# Reshaping a minibinder against RNA 2',3'-cyclic phosphodiesterase

Our target was a bacterial RNA 2',3'-cyclic phosphodiesterase, an enzyme that opens cyclic phosphates at the ends of RNA. The site was made mostly of strands and loops, where aromatic and small polar side chains lay among many arginines and lysines.

Target sequence: MIRLFVALSLPAGLRQRLALMGGGIPGAKWVETDNLHLTLRFIGEVEEGLMEDIDDALLGVDSDPFELTLAGVGHWETRGKANALWAGVEKSPELLHLHDRVEAALVRTGLPPEPRKFAPHVTLARLKNPPATRVGDFLREHGPFRAPPFAVQGFALYSSILGATGPTYREEAFYPLPASG

The starting minibinder, 70 residues long: QPLTSAERKAQLQAQINILWDELHEAIQAYFQYEPEPSSEIERALREAFEAEDARIDAEMDALEEELRRQ

Modelled complex:
Amino acid sequence: MIRLFVALSLPAGLRQRLALMGGGIPGAKWVETDNLHLTLRFIGEVEEGLMEDIDDALLGVDSDPFELTLAGVGHWETRGKANALWAGVEKSPELLHLHDRVEAALVRTGLPPEPRKFAPHVTLARLKNPPATRVGDFLREHGPFRAPPFAVQGFALYSSILGATGPTYREEAFYPLPASG
Amino acid sequence: QPLTSAERKAQLQAQINILWDELHEAIQAYFQYEPEPSSEIERALREAFEAEDARIDAEMDALEEELRRQ
Repeated sequence: MIRLFVALSLPAGLRQRLALMGGGIPGAKWVETDNLHLTLRFIGEVEEGLMEDIDDALLGVDSDPFELTLAGVGHWETRGKANALWAGVEKSPELLHLHDRVEAALVRTGLPPEPRKFAPHVTLARLKNPPATRVGDFLREHGPFRAPPFAVQGFALYSSILGATGPTYREEAFYPLPASG
Repeated sequence: QPLTSAERKAQLQAQINILWDELHEAIQAYFQYEPEPSSEIERALREAFEAEDARIDAEMDALEEELRRQ
């Protein structure tokens, strides 16, 4: 079994800027700088044979390169308790199109379709029972966040190995935009 | 041969870290997409996520309590 996801990497400077938001919230597990990314599709555990089919399908995905801007911060919650903090992504028809193409390719390999609407974001932290005031302070302090746009020139297939010191992400494949032919 | 206190603390911390990664995956699987009200599929996904979140929360609480006793 191998654990997979499809994502966009972020420029090193942007990752460093996002990491500076970290700290100061009890109950938070902050995503390490090198692990910050924009997930296009979380796949989960699959048999290694299926990874080859996934790679073949993703090679067929094509679009023009485009730019993205991260802007704003937010949180998710379940039953009134915050469980994640994230950086937002400015609306991008190009990103939604890429996501839809990746989704369609993955469904053709036998992965289940996702009928819900894609919600692009960059996860900053996972939260367990954080003080609500500290989450509120974070959201107010970083609400004006807006980074310069960055180029999306490809996407990648990552594997994840869960370990005692946190996840290790390995880029299994990179798919340039436009496709190399 | 029983674990030393330091070895037991390291073992518990490793188990807690794995639960954090499981929580990340559960959050990604559910919140990567906008909820659709009144969908039977959405309700099933939400219930599965809430059950997994509750399981991880309880297991993490137990490990954290054990770690405090070490």

Every structure and every shift in binding here was predicted, not measured. Each round changed the best design so far, which we will call the template.

## Y33→D, E36→D and E42→K

We begin in the binder's loop, where Y33 rested against target E114, R116, K117 and F118, and E36 grazed target P115 and R116. In helix 2, E42 formed a salt bridge with target R116. The predicted effect of the three changes was strongly negative. No reliable pose emerged, so losing the tyrosine ring was only one possible cause.

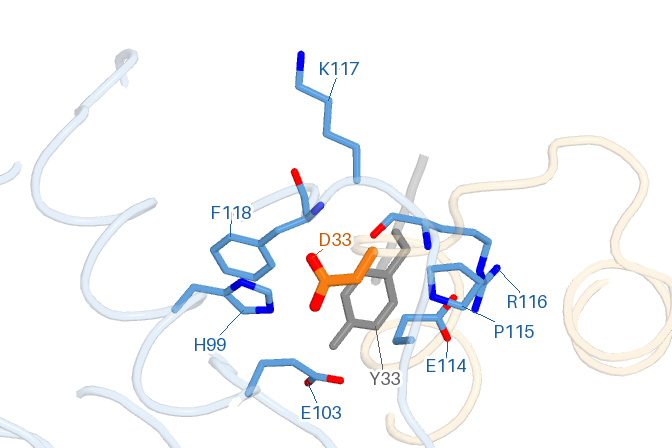
Y33→D laid onto the earlier pose, with the old side chain gray, the new one orange, and target residues, including R116 and F118, blue. Only one of the repeated predictions is pictured each time, with dashes for its possible hydrogen bonds; the text goes by what most predictions agree on, which may be fewer bonds.

## F31→L

In helix 1, F31 leaned on target W76. With leucine there, the design underperformed in silico. Leucine still reached W76, but probably matched its flat ring less well than an aromatic side chain did.

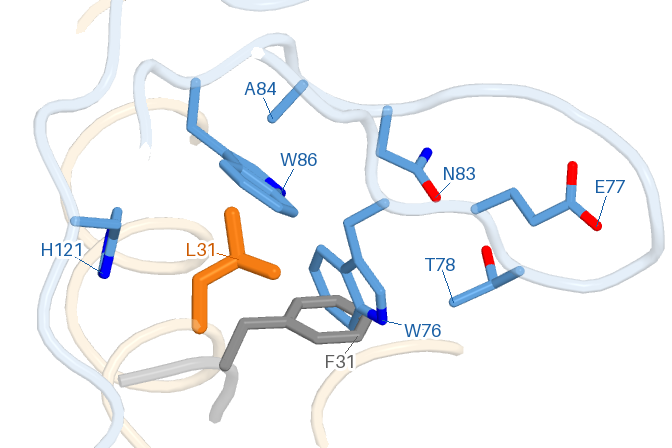
F31→L beside target W76, N83 and A84.

## H24→Q

Earlier in that helix, H24 lay against target T123 and R126. Glutamine was predicted to strengthen binding, and this design became the template. Q24 hydrogen-bonded to target Y169, suggesting that a flexible amide suited this polar spot better than a ring.

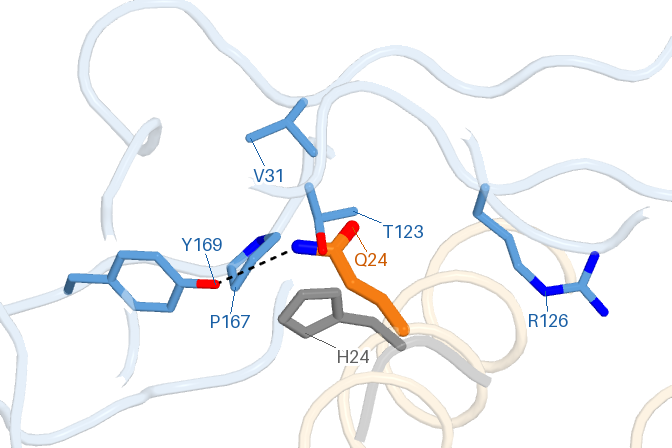
H24→Q among target T123, R126 and Y169.

## F31→Y

Next, the F31 ring against target W76 received a hydroxyl. The predicted effect was neutral, and phenylalanine stayed. Tyrosine kept W76 and hydrogen-bonded to target T78 and the E77 backbone, gains perhaps offset by binder E50 losing touch with T78.

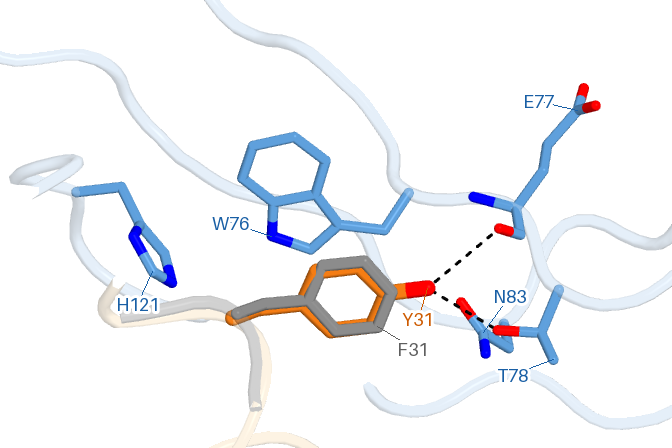
F31→Y near target W76, E77 and T78.

## L23→H

L23, in helix 1, touched target R126. Histidine left predicted binding about the same and was not kept. It added a hydrogen bond to R126, which may have done little more than replace bonds to water.

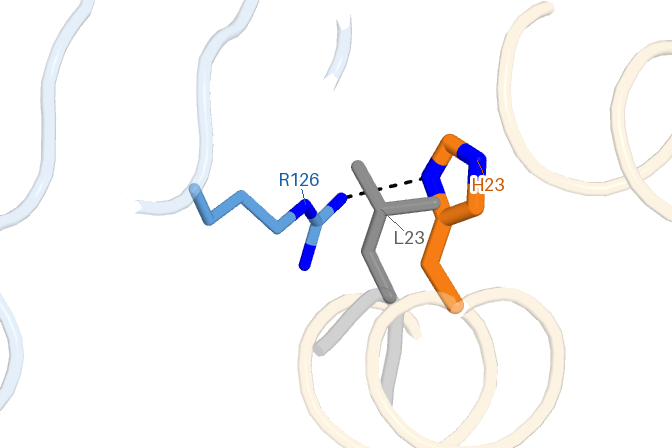
L23→H next to target R126.

## Y30→A

Y30, late in helix 1, lay against target R116 and hydrogen-bonded to it through its own backbone. The alanine variant was predicted to bind far more weakly. The backbone bond survived, but the packing vanished, and binder Q32 lost target R41 and F42. The ring probably helped seat this whole end of the helix.

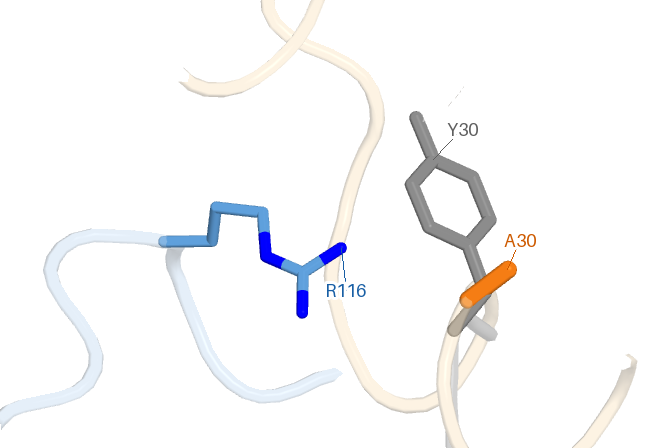
Y30→A beside target R116.

## E22→Q, Q28→M and F31→Y

All three sat in helix 1. E22 skimmed target L162, Q28 hydrogen-bonded to target H37 and T39 and touched F42, and F31 met target W76. Together the changes outperformed the template in silico and were carried forward.

M28 nestled against target F5, T39 and F42, plausibly a good home for a nonpolar side chain. Y31 added packing and a hydrogen bond with target N83, while Q22 remained peripheral. We cannot credit any one change, though tyrosine alone had been neutral.

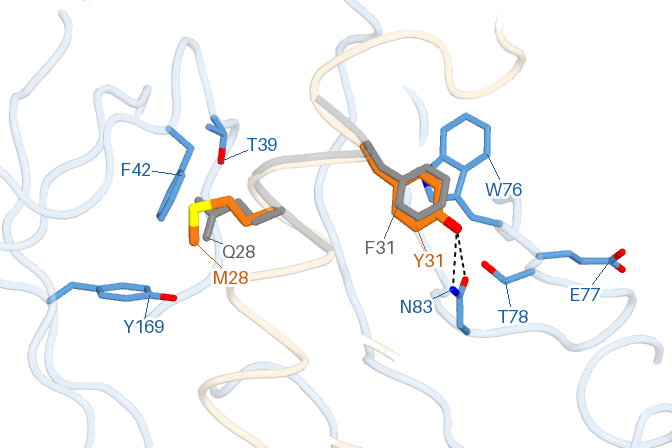
F31→Y and Q28→M with target T39, F42, W76 and N83.

## E25→P, Q32→E and E42→K

In helix 1, E25 paired with target R3, and Q32 touched target R41 and F42 while bonding to the backbones of F42 and A119. Binder E42 lay against target P115 and R116. This trio was predicted to weaken binding severely, and gave no trustworthy pose. Proline can break a helix, and lysine may be repelled by arginine, but neither was tested alone.

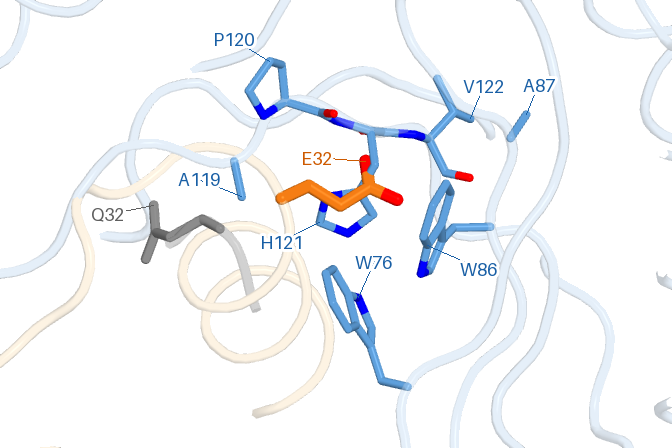
Q32→E laid onto the earlier pose, with target W76, A119 and H121.

## Q32→D, E34→L and I41→E

Q32 gripped the target around F42, while E34, in the loop, bonded backbone to backbone with target K117 and rested on K117 and A119. I41, in helix 2, only brushed target P115. The variant underperformed badly in silico. L34 kept its predecessor's contacts, but D32 lost target R41 and F42. Aspartate, shorter and lacking an amide donor, was a likely contributor.

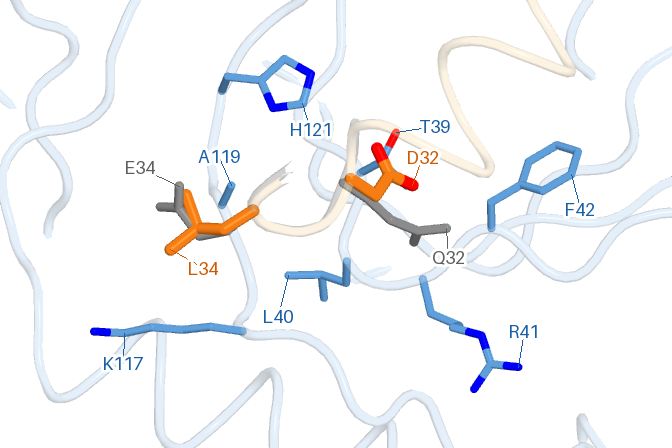
Q32→D and E34→L among target R41, F42, K117 and A119.

## E34→K, I41→L and E64→Q

E34, on target K117 and A119, and I41, near target P115, changed again, joined by E64, the helix 2 salt-bridge partner of target K128. The predicted effect was sharply negative. K34 held the same contacts and L41 settled onto P115, but Q64 lost the bridge. Removing two acids and adding a lysine probably suited this basic surface poorly.

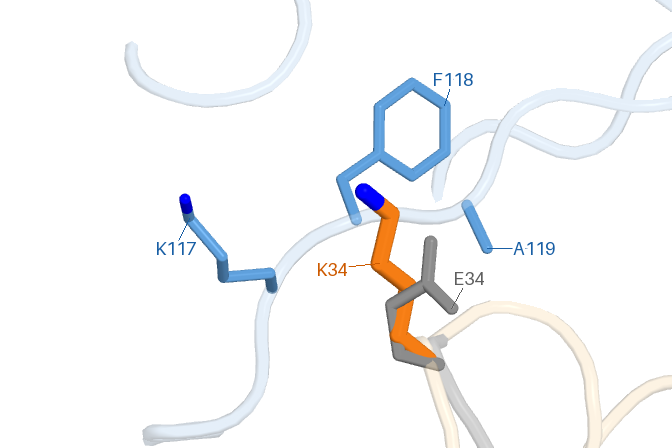
E34→K alongside target K117, F118 and A119.

## Y30→M

We return to Y30 and its partner, target R116. Methionine was predicted to weaken binding greatly. Like alanine, it preserved only the backbone bond, which suggested that a flexible chain could not replace a broad ring against arginine.

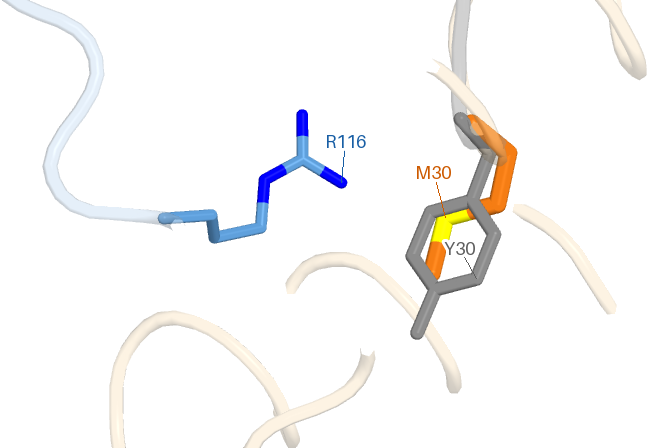
Y30→M next to target R116.

## D21→N

D21, in helix 1, touched target L162 and G166 and hydrogen-bonded to the G163 backbone. With asparagine, the design was predicted to bind more weakly. N21 kept all of these and added target P167, so its own contacts did not explain the result. Elsewhere, binder Q24 lost a bond to the backbone of target K29.

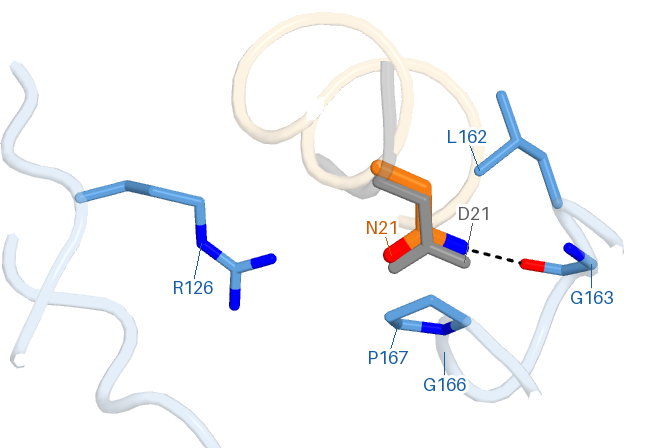
D21→N near target L162, G163, G166 and P167.

## E34→A

This time E34, lying on target K117 and A119, changed alone. Alanine underperformed in silico. The backbone bond remained while the packing disappeared, so the side chain seemed to matter, through its reach, its charge or both.

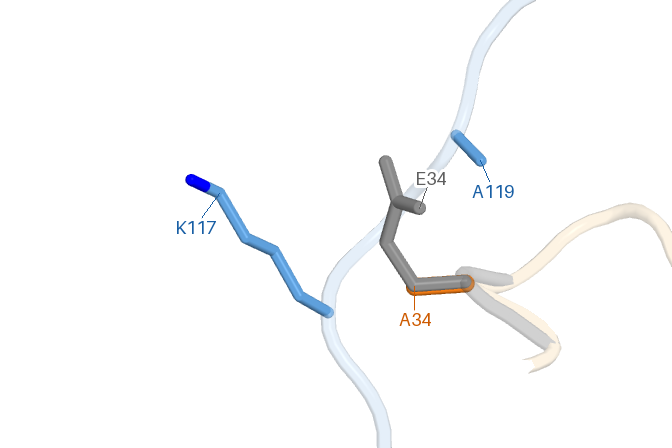
E34→A beside target K117 and A119.

## D21→G

Now D21, against target L162, G163 and G166, lost its side chain entirely. The design was predicted to bind more tightly and became the template. G21 made little contact, but binder A14 now reached target A164, and binder Q22 reached target L162. Asparagine had also removed the charge, so the likelier benefit was room for this target loop to approach the helix.

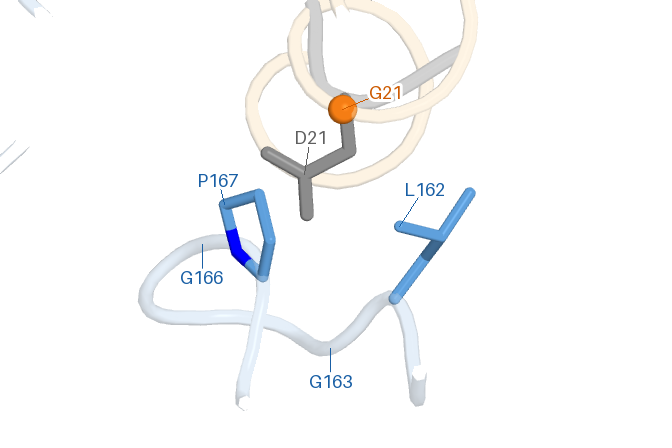
D21→G with target L162, G163, G166 and P167.

## A14→G

A14, in helix 1, touched target A164. Glycine made no appreciable difference to predicted binding, and alanine stayed. The contact faded, implying that this methyl group contributed little by itself.

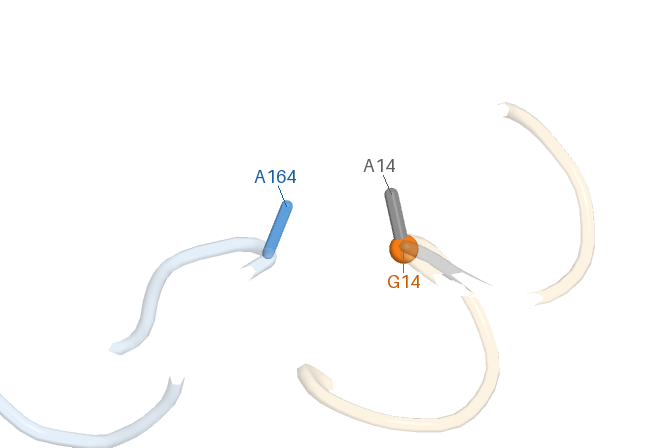
A14→G opposite target A164.

## N17→Q

A turn along, N17 lay against target A164 and bonded to its backbone. Glutamine performed on a par with the template in silico and was not adopted. The longer amide bonded to target K29 instead, apparently an even trade.

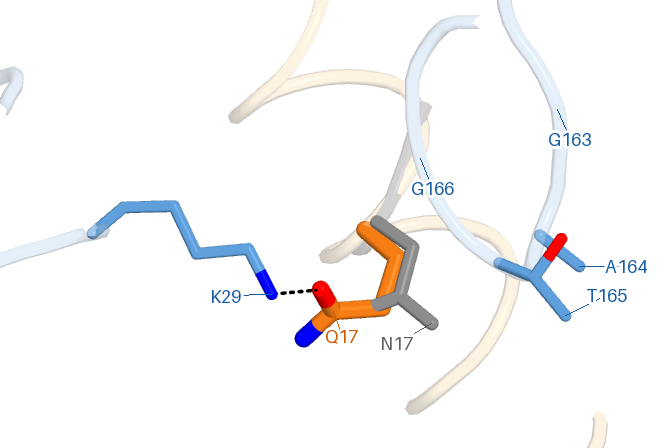
N17→Q near target K29 and A164.

## Y33→H

In the loop, Y33 hydrogen-bonded to target E103 and rested on target E114, R116, K117 and F118. The histidine variant was predicted to bind much more weakly. It kept the packing partners but lost E103, probably because it lacked tyrosine's reach and hydroxyl.

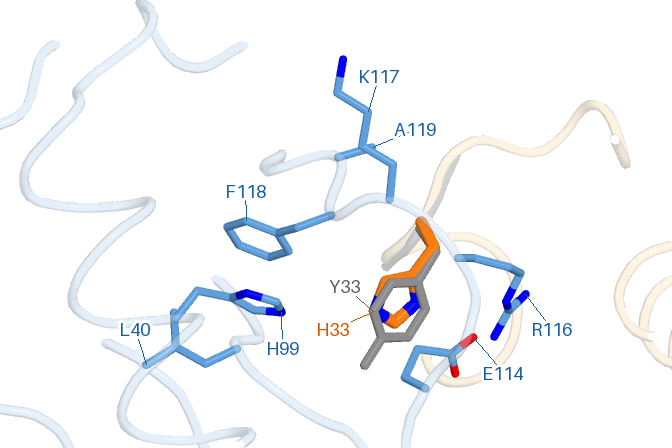
Y33→H among target E114, R116, K117 and F118.

## The design with D21→G, E22→Q, H24→Q, Q28→M and F31→Y

The best design carried these five changes. It was predicted to bind far more tightly than the start, through a confidently modelled interface.

Final sequence: QPLTSAERKAQLQAQINILWGQLQEAIMAYYQYEPEPSSEIERALREAFEAEDARIDAEMDALEEELRRQ

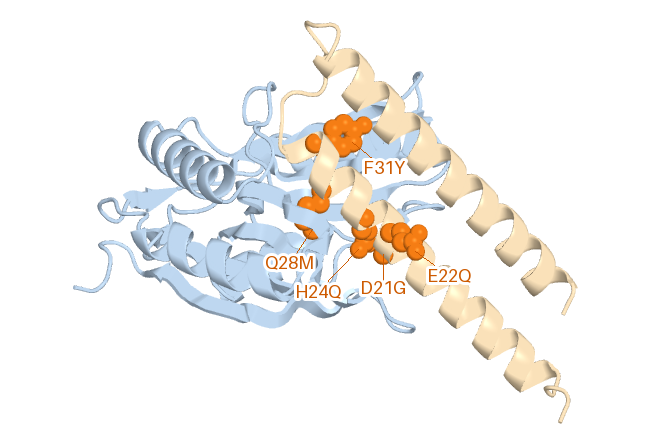
The final complex, with the target pale blue, the binder pale orange, and side chains that differ from the start as orange spheres.

So what did this target want? The predictions favored an interface carried by the binder's first helix and the loop after it: tyrosine at 30 against target R116, an aromatic ring at 31 against target W76, and tyrosine at 33 reaching target E103. They also favored glycine at 21, glutamine at 24 and glutamate at 34. On the weaker evidence of combined changes, they preferred methionine at 28 and glutamine at 32 beside target F42, and an acid at 64 facing target K128.

They argued against replacing those aromatic side chains with smaller or nonaromatic ones and against crowding the target loop near binder position 21. More tentatively, they disfavored proline within helix 1 and lysines facing this already basic surface.